How does a helical binder cover a patch of greasy side chains while satisfying the polar groups around it? That is the problem posed by this site on pyridoxamine 5'-phosphate oxidase from a Deltaproteobacteria bacterium, where phenylalanine, proline and leucine lie beside basic residues and exposed backbone.

The target sequence is: MTKDEILSFVNANPVCFLATADGDTPHVRAMGMYRADDRGILIQLSTVKGMYREITANPKVELCFSGGGKVVRVSGAAEFIEDRALKEEVVKARPFLKGLVDAQGLDVIKVFRVANPVASVWTVDTNLQPAQFVKL

The starting 63-residue minibinder is: GRPLTYEEKVKILKEGEKDIDAAIKEVKKKMKDSGPIDEKEYLAALAELENLKQEAVFFLFDD

All structures and binding outcomes here are model predictions, not measurements. Each mutant is built on and compared with the baseline, meaning the best design so far, and every substitution is in the binder.

## Mutant 1: Gly16

Gly16→Ala adds a methyl group in helix 1, where glycine only grazes the target's Pro95 and Phe96. Given this substitution, the model expects improved binding.

Ala16 rests against target Phe96, probably filling a small gap, and alanine also suits a helix better than glycine. This becomes the baseline.

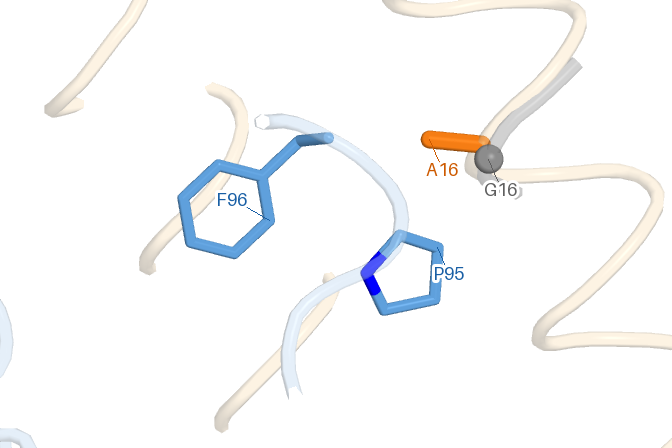
Gly16→Ala, with the old residue in gray, the new one in orange, and target Pro95 and Phe96 in blue. Each close-up shows one of several predicted models, with close polar atoms joined by dashes; the text follows the consensus of the predictions, so the two can differ.

## Mutant 2: Glu55

Glu55→Tyr replaces a helix 2 residue that touches target Gly32 and Phe96 and forms a salt bridge with Arg94. If the binder takes on tyrosine, its predicted engagement is preserved.

The ring meets all three target residues, so packing may compensate for the lost charge pair. The baseline stays.

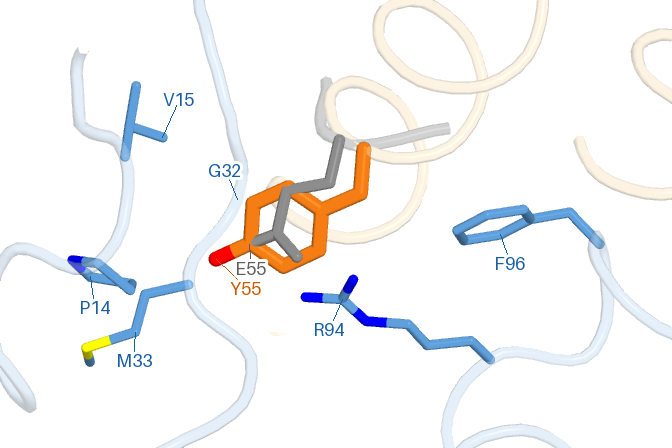
Glu55→Tyr beside target Gly32, Arg94 and Phe96.

## Mutant 3: Ala56 and Phe58

Ala56→Met and Phe58→Leu both alter helix 2. Ala56 sits against target Phe96, while Phe58 covers target Val15, Ala30 and Met31. The model flags the pair as probably far looser than the baseline.

No reliable pose emerges, and the pair is dropped. Crowding at 56 and loss of the ring at 58 are both plausible causes.

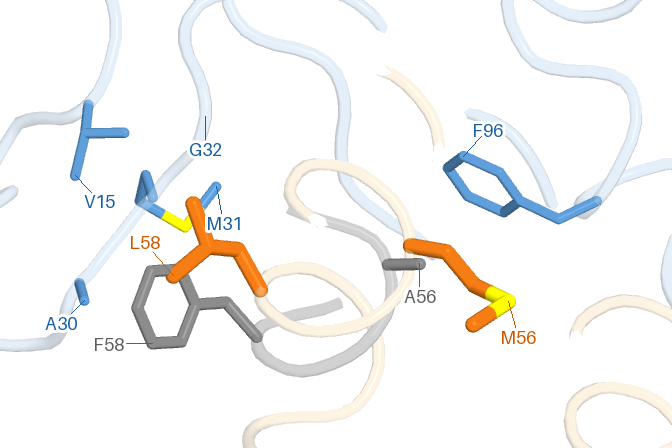
Ala56→Met and Phe58→Leu with target Val15, Ala30, Met31 and Phe96.

## Mutant 4: Asp63

Asp63→Met changes the last residue, which touches target Lys49, hydrogen-bonds to the backbone of Gly50 and Met51, and makes a backbone hydrogen bond to Arg29. In the computational screen, it is predicted to weaken binding.

Methionine only brushes target Arg29 and Ala30, apparently giving up those bonds for little in return. Aspartate stays.

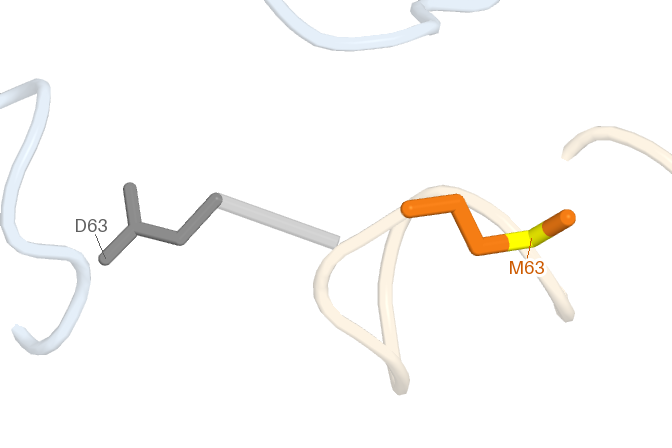
Asp63→Met, with the old binder laid onto the new pose.

## Mutant 5: Glu55

Glu55→Trp puts a double ring where glutamate meets target Gly32, Arg94 and Phe96. Given tryptophan, the model expects diminished binding.

It touches those residues and target Pro14, but binder Asn51 loses target Val15. Tyrosine also lacks the salt bridge and is tolerated, so excess bulk is the likelier problem. The baseline holds.

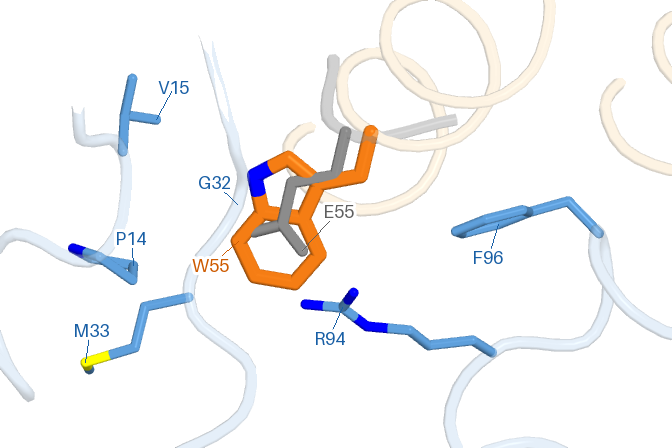
Glu55→Trp among target Pro14, Val15, Gly32, Arg94 and Phe96.

## Mutant 6: Gly1, Asn51 and Asp63

Gly1→Ser, Asn51→Ser and Asp63→Pro come together. Gly1 skims target Val48, Gln104 and Val108, Asn51 in helix 2 touches target Val15, and Asp63 makes the tail's hydrogen bonds. With all three, predicted engagement is severely impaired.

The model cannot place the binder confidently, so contacts cannot identify the cause. The mutant is discarded.

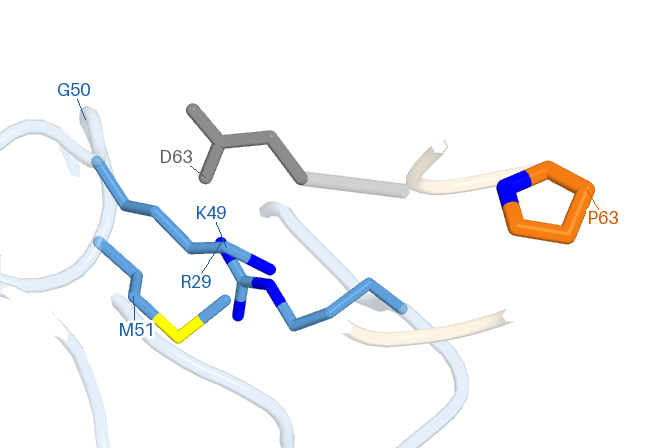
Asp63→Pro laid onto the earlier design's pose, near target Arg29, Lys49, Gly50 and Met51.

## Mutant 7: Ala56 and Asp63

Ala56→Leu enlarges the side chain facing target Phe96, and Asp63→Gly removes the one beside target Lys49, Gly50 and Met51. The prediction flags this pair as probably much looser.

There is no dependable pose, and neither is kept. Leucine may be too large, but the tail could also be responsible.

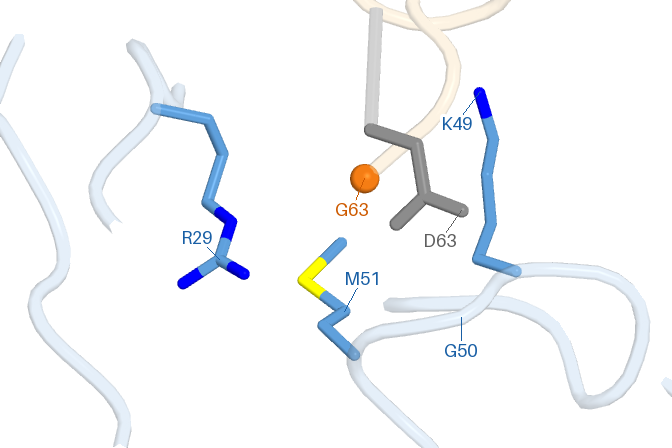
Asp63→Gly with target Arg29, Lys49, Gly50 and Met51.

## Mutant 8: Leu52 and Asp63

Leu52→Phe changes a helix 2 residue that lightly touches target Ala93 through Phe96, while Asp63→Asn neutralizes the side chain near target Lys49. The screen predicts weaker binding.

Phe52 meets target Arg94, and Asn63 touches target Arg29 and bonds to the Ala30 backbone. Several of the tail's earlier hydrogen bonds disappear, which may outweigh these gains, though neither substitution is isolated. The baseline stands.

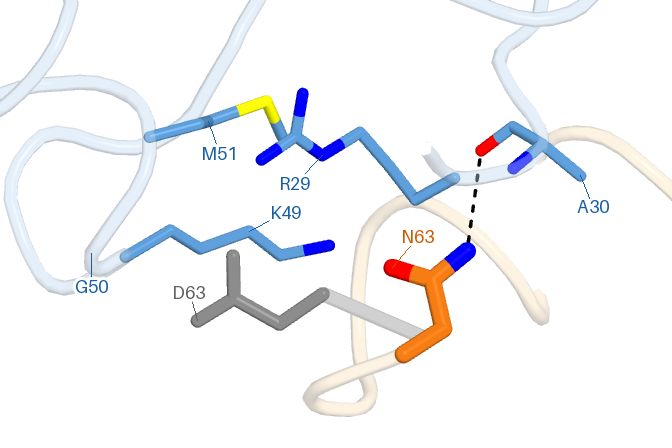
Asp63→Asn near target Arg29, Ala30 and Lys49.

## Mutant 9: Gly1, Glu55 and Phe59

This mutant combines Gly1→Ser, Glu55→Met and Phe59→Gln. Gly1 has only glancing contacts, Glu55 pairs with target Arg94, and Phe59 in helix 2 lies against target Ser46, Phe96, Leu97 and Leu100. Given the trio, the model expects improved binding.

Ser1 touches target Gln104, and Met55 fits against target Pro14, Gly32 and Phe96. Gln59 keeps the ring's three hydrophobic partners and adds a hydrogen bond to target Gln44. Flexible side chains may suit this partly polar surface, although the credit cannot be divided. All three enter the baseline.

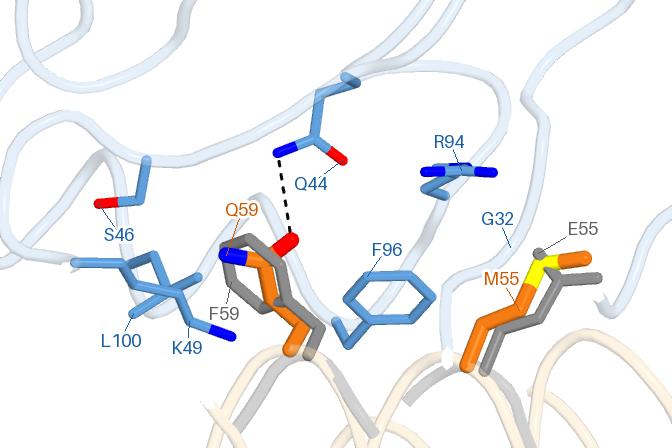
Phe59→Gln and Glu55→Met with target Gly32, Gln44, Arg94, Phe96 and Leu100.

## Mutant 10: Ser1 and Ala56

Ser1→Tyr enlarges the residue touching target Gln104, and Ala56→Gly removes the methyl on target Phe96. If the binder takes on both, its modelled engagement is greatly impaired.

Tyr1 gains contacts with target Asp107 and Val108, but Gly56 has no steady partner. The loss at Phe96 may matter more than the gain at the terminus. Both are dropped.

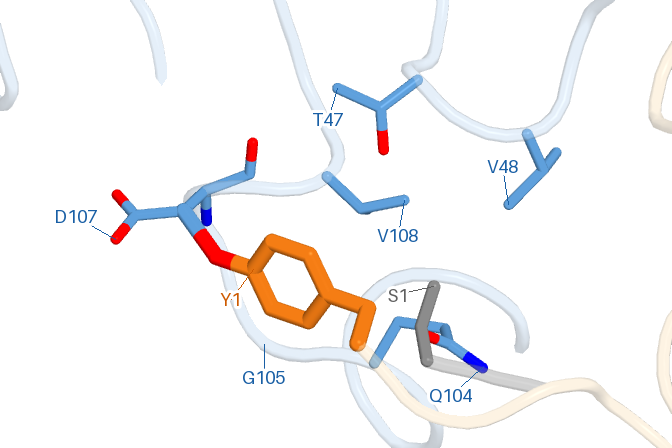
Ser1→Tyr beside target Gln104, Asp107 and Val108.

## Mutant 11: Ile12 and Leu52

Ile12→Met changes a helix 1 contact with target Gly99, and Leu52→Tyr changes a residue now touching target Arg94. The model flags the combination as probably far looser.

Without a trustworthy pose, the contacts offer no explanation. The baseline is unchanged.

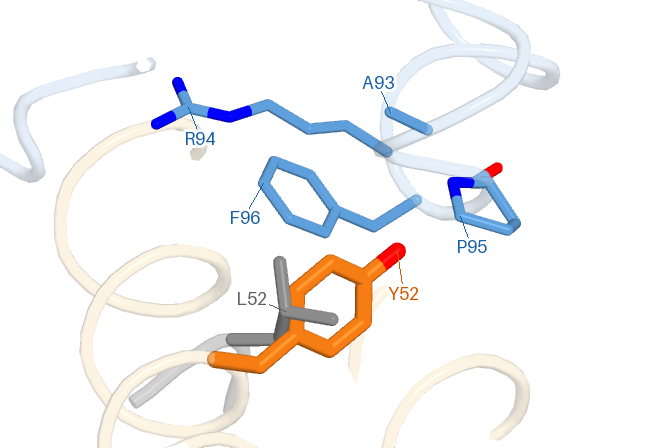
Leu52→Tyr alongside target Ala93, Arg94, Pro95 and Phe96.

## Mutant 12: Asp19 and Phe58

Asp19→Glu lengthens a helix 1 residue that has no steady contact in the baseline. Phe58→Tyr adds a hydroxyl to the ring on target Val15, Ala30 and Met31. In the screen, the pair is predicted to strengthen binding.

Glu19 reaches target Pro95 and forms a salt bridge with Lys98, while Tyr58 stays on target Val15 and Ala30. Binder Ile20 and Gln54 also gain contacts. Longer reach with a retained ring may explain the result, and both substitutions carry forward.

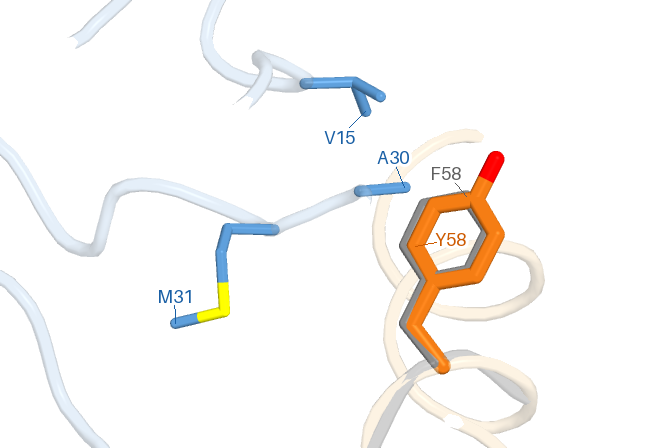
Phe58→Tyr with target Val15, Ala30 and Met31.

## Mutant 13: Glu7 and Met31

Glu7→Ala and Met31→Tyr alter two residues of the binder's first helix, neither in steady contact with the target. Given these, the model expects essentially unaltered binding.

The replacements find no partners either, and neither is kept. Binder Glu19 loses its bridge to target Lys98, suggesting that this charge pair contributes little.

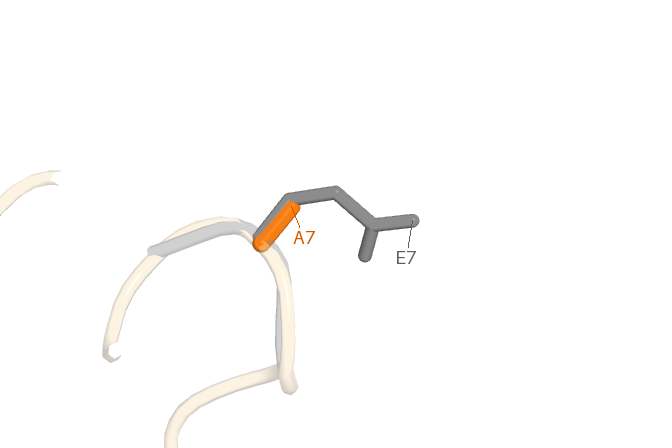
Glu7→Ala, with no target residue close enough to draw.

## Mutant 14: Asp62 and Asp63

Asp62→Gly and Asp63→Pro remodel the tail. Asp62 makes a backbone hydrogen bond to target Lys49, and Asp63 bonds to target Arg29, Gly50 and Met51. With both substitutions, predicted engagement is enhanced.

Gly62 keeps its backbone bond, while Pro63 trades its bonds for packing against target Arg29. Proline also appears in the poorly faring mutant 6, so context seems to matter, and a flexible glycine next door may help it settle. The pair joins the baseline.

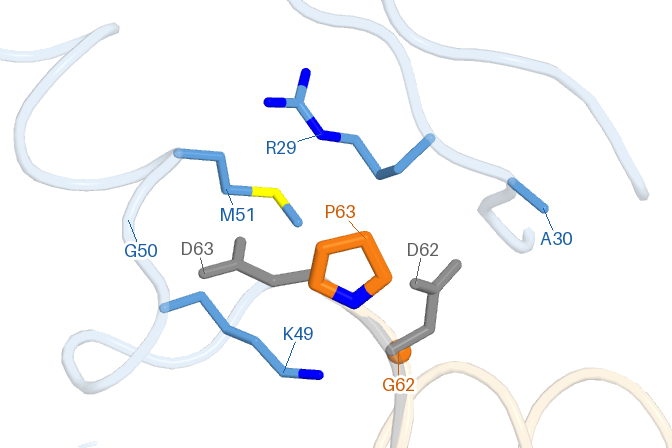
Asp62→Gly and Asp63→Pro near target Arg29, Ala30 and Lys49.

## Mutant 15: Lys32 and Ala56

Lys32→Phe changes a helix 1 residue with no steady target contact, and Ala56→Gly trims the one on target Phe96. The prediction flags this mutant as probably much looser.

Phe32 finds no partner, Gly56 hardly reaches target Phe96, and the binder shifts. The missing methyl is the likelier cause. Neither is kept.

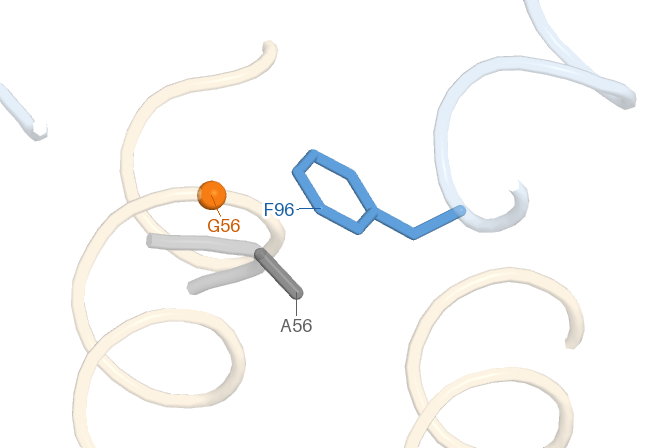
Ala56→Gly beside target Phe96.

## Mutant 16: Ala56

Ala56→Gly now comes alone, removing only the methyl against target Phe96. The screen predicts far weaker binding.

Again glycine only skims the ring and the pose shifts, with binder Ile20 and Leu52 moving onto target Phe96. This substitution is thus enough for a large predicted loss, probably because alanine both seats the binder and steadies its helix. Ala56 stays.

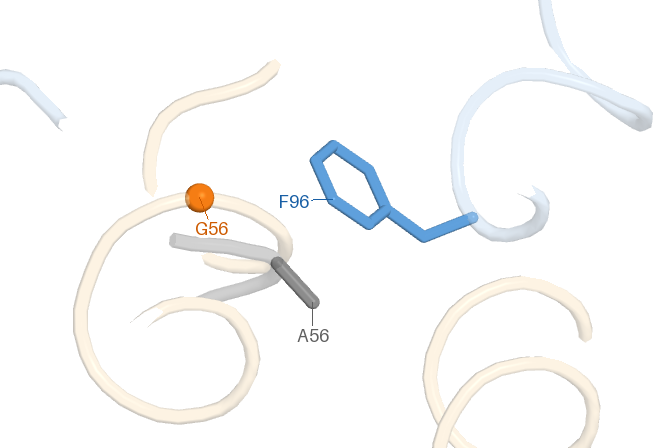
Ala56→Gly with target Phe96.

## Mutant 17: Arg2 and Ile12

Arg2→Lys changes a loop residue with a backbone hydrogen bond to target Gln104. Ile12→Val shortens a side chain now touching target Gly99 and Leu100. Given both, the model expects diminished binding.

Lys2 keeps the bond, but Val12 no longer reaches target Leu100. Lost packing is a plausible cause, though valine is not tested alone. Both are dropped.

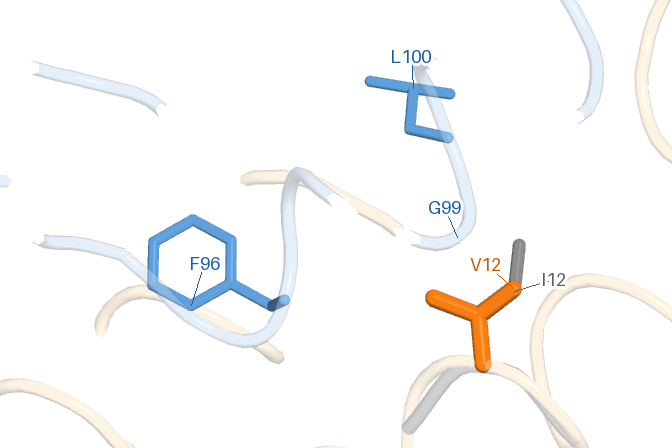
Ile12→Val near target Phe96, Gly99 and Leu100.

## What this target wants

The best design is mutant 14, predicted to bind far better than the start, with a confidently modelled interface. It carries Gly1→Ser, Gly16→Ala, Asp19→Glu, Glu55→Met, Phe58→Tyr, Phe59→Gln, Asp62→Gly and Asp63→Pro.

Its sequence is: SRPLTYEEKVKILKEAEKEIDAAIKEVKKKMKDSGPIDEKEYLAALAELENLKQMAVYQLFGP

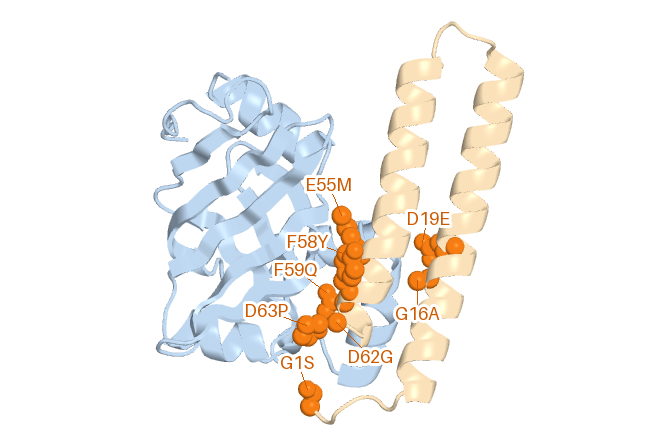
The final complex, with the target in pale blue, the binder in pale orange, and side chains that differ from the start as orange spheres.

The predictions favor a close fit around target Phe96. The clearest evidence is for alanine at binder positions 16 and 56, each of which beats glycine in a single substitution. Combined substitutions support a flexible methionine at 55, a glutamine at 59 that bonds to target Gln44, and an aromatic ring at 58 over target Ala30 and Met31.

Toward the edges, the predictions favor binder Ile12 reaching target Leu100, Glu19 reaching target Pro95, and a Gly62–Pro63 tail that rests on target Arg29 while keeping a backbone bond to Lys49. They argue against glycine at 56, tryptophan at 55 and methionine at 63. Larger residues at 56 and aromatic ones at 52 also look risky, though they appear only alongside other substitutions.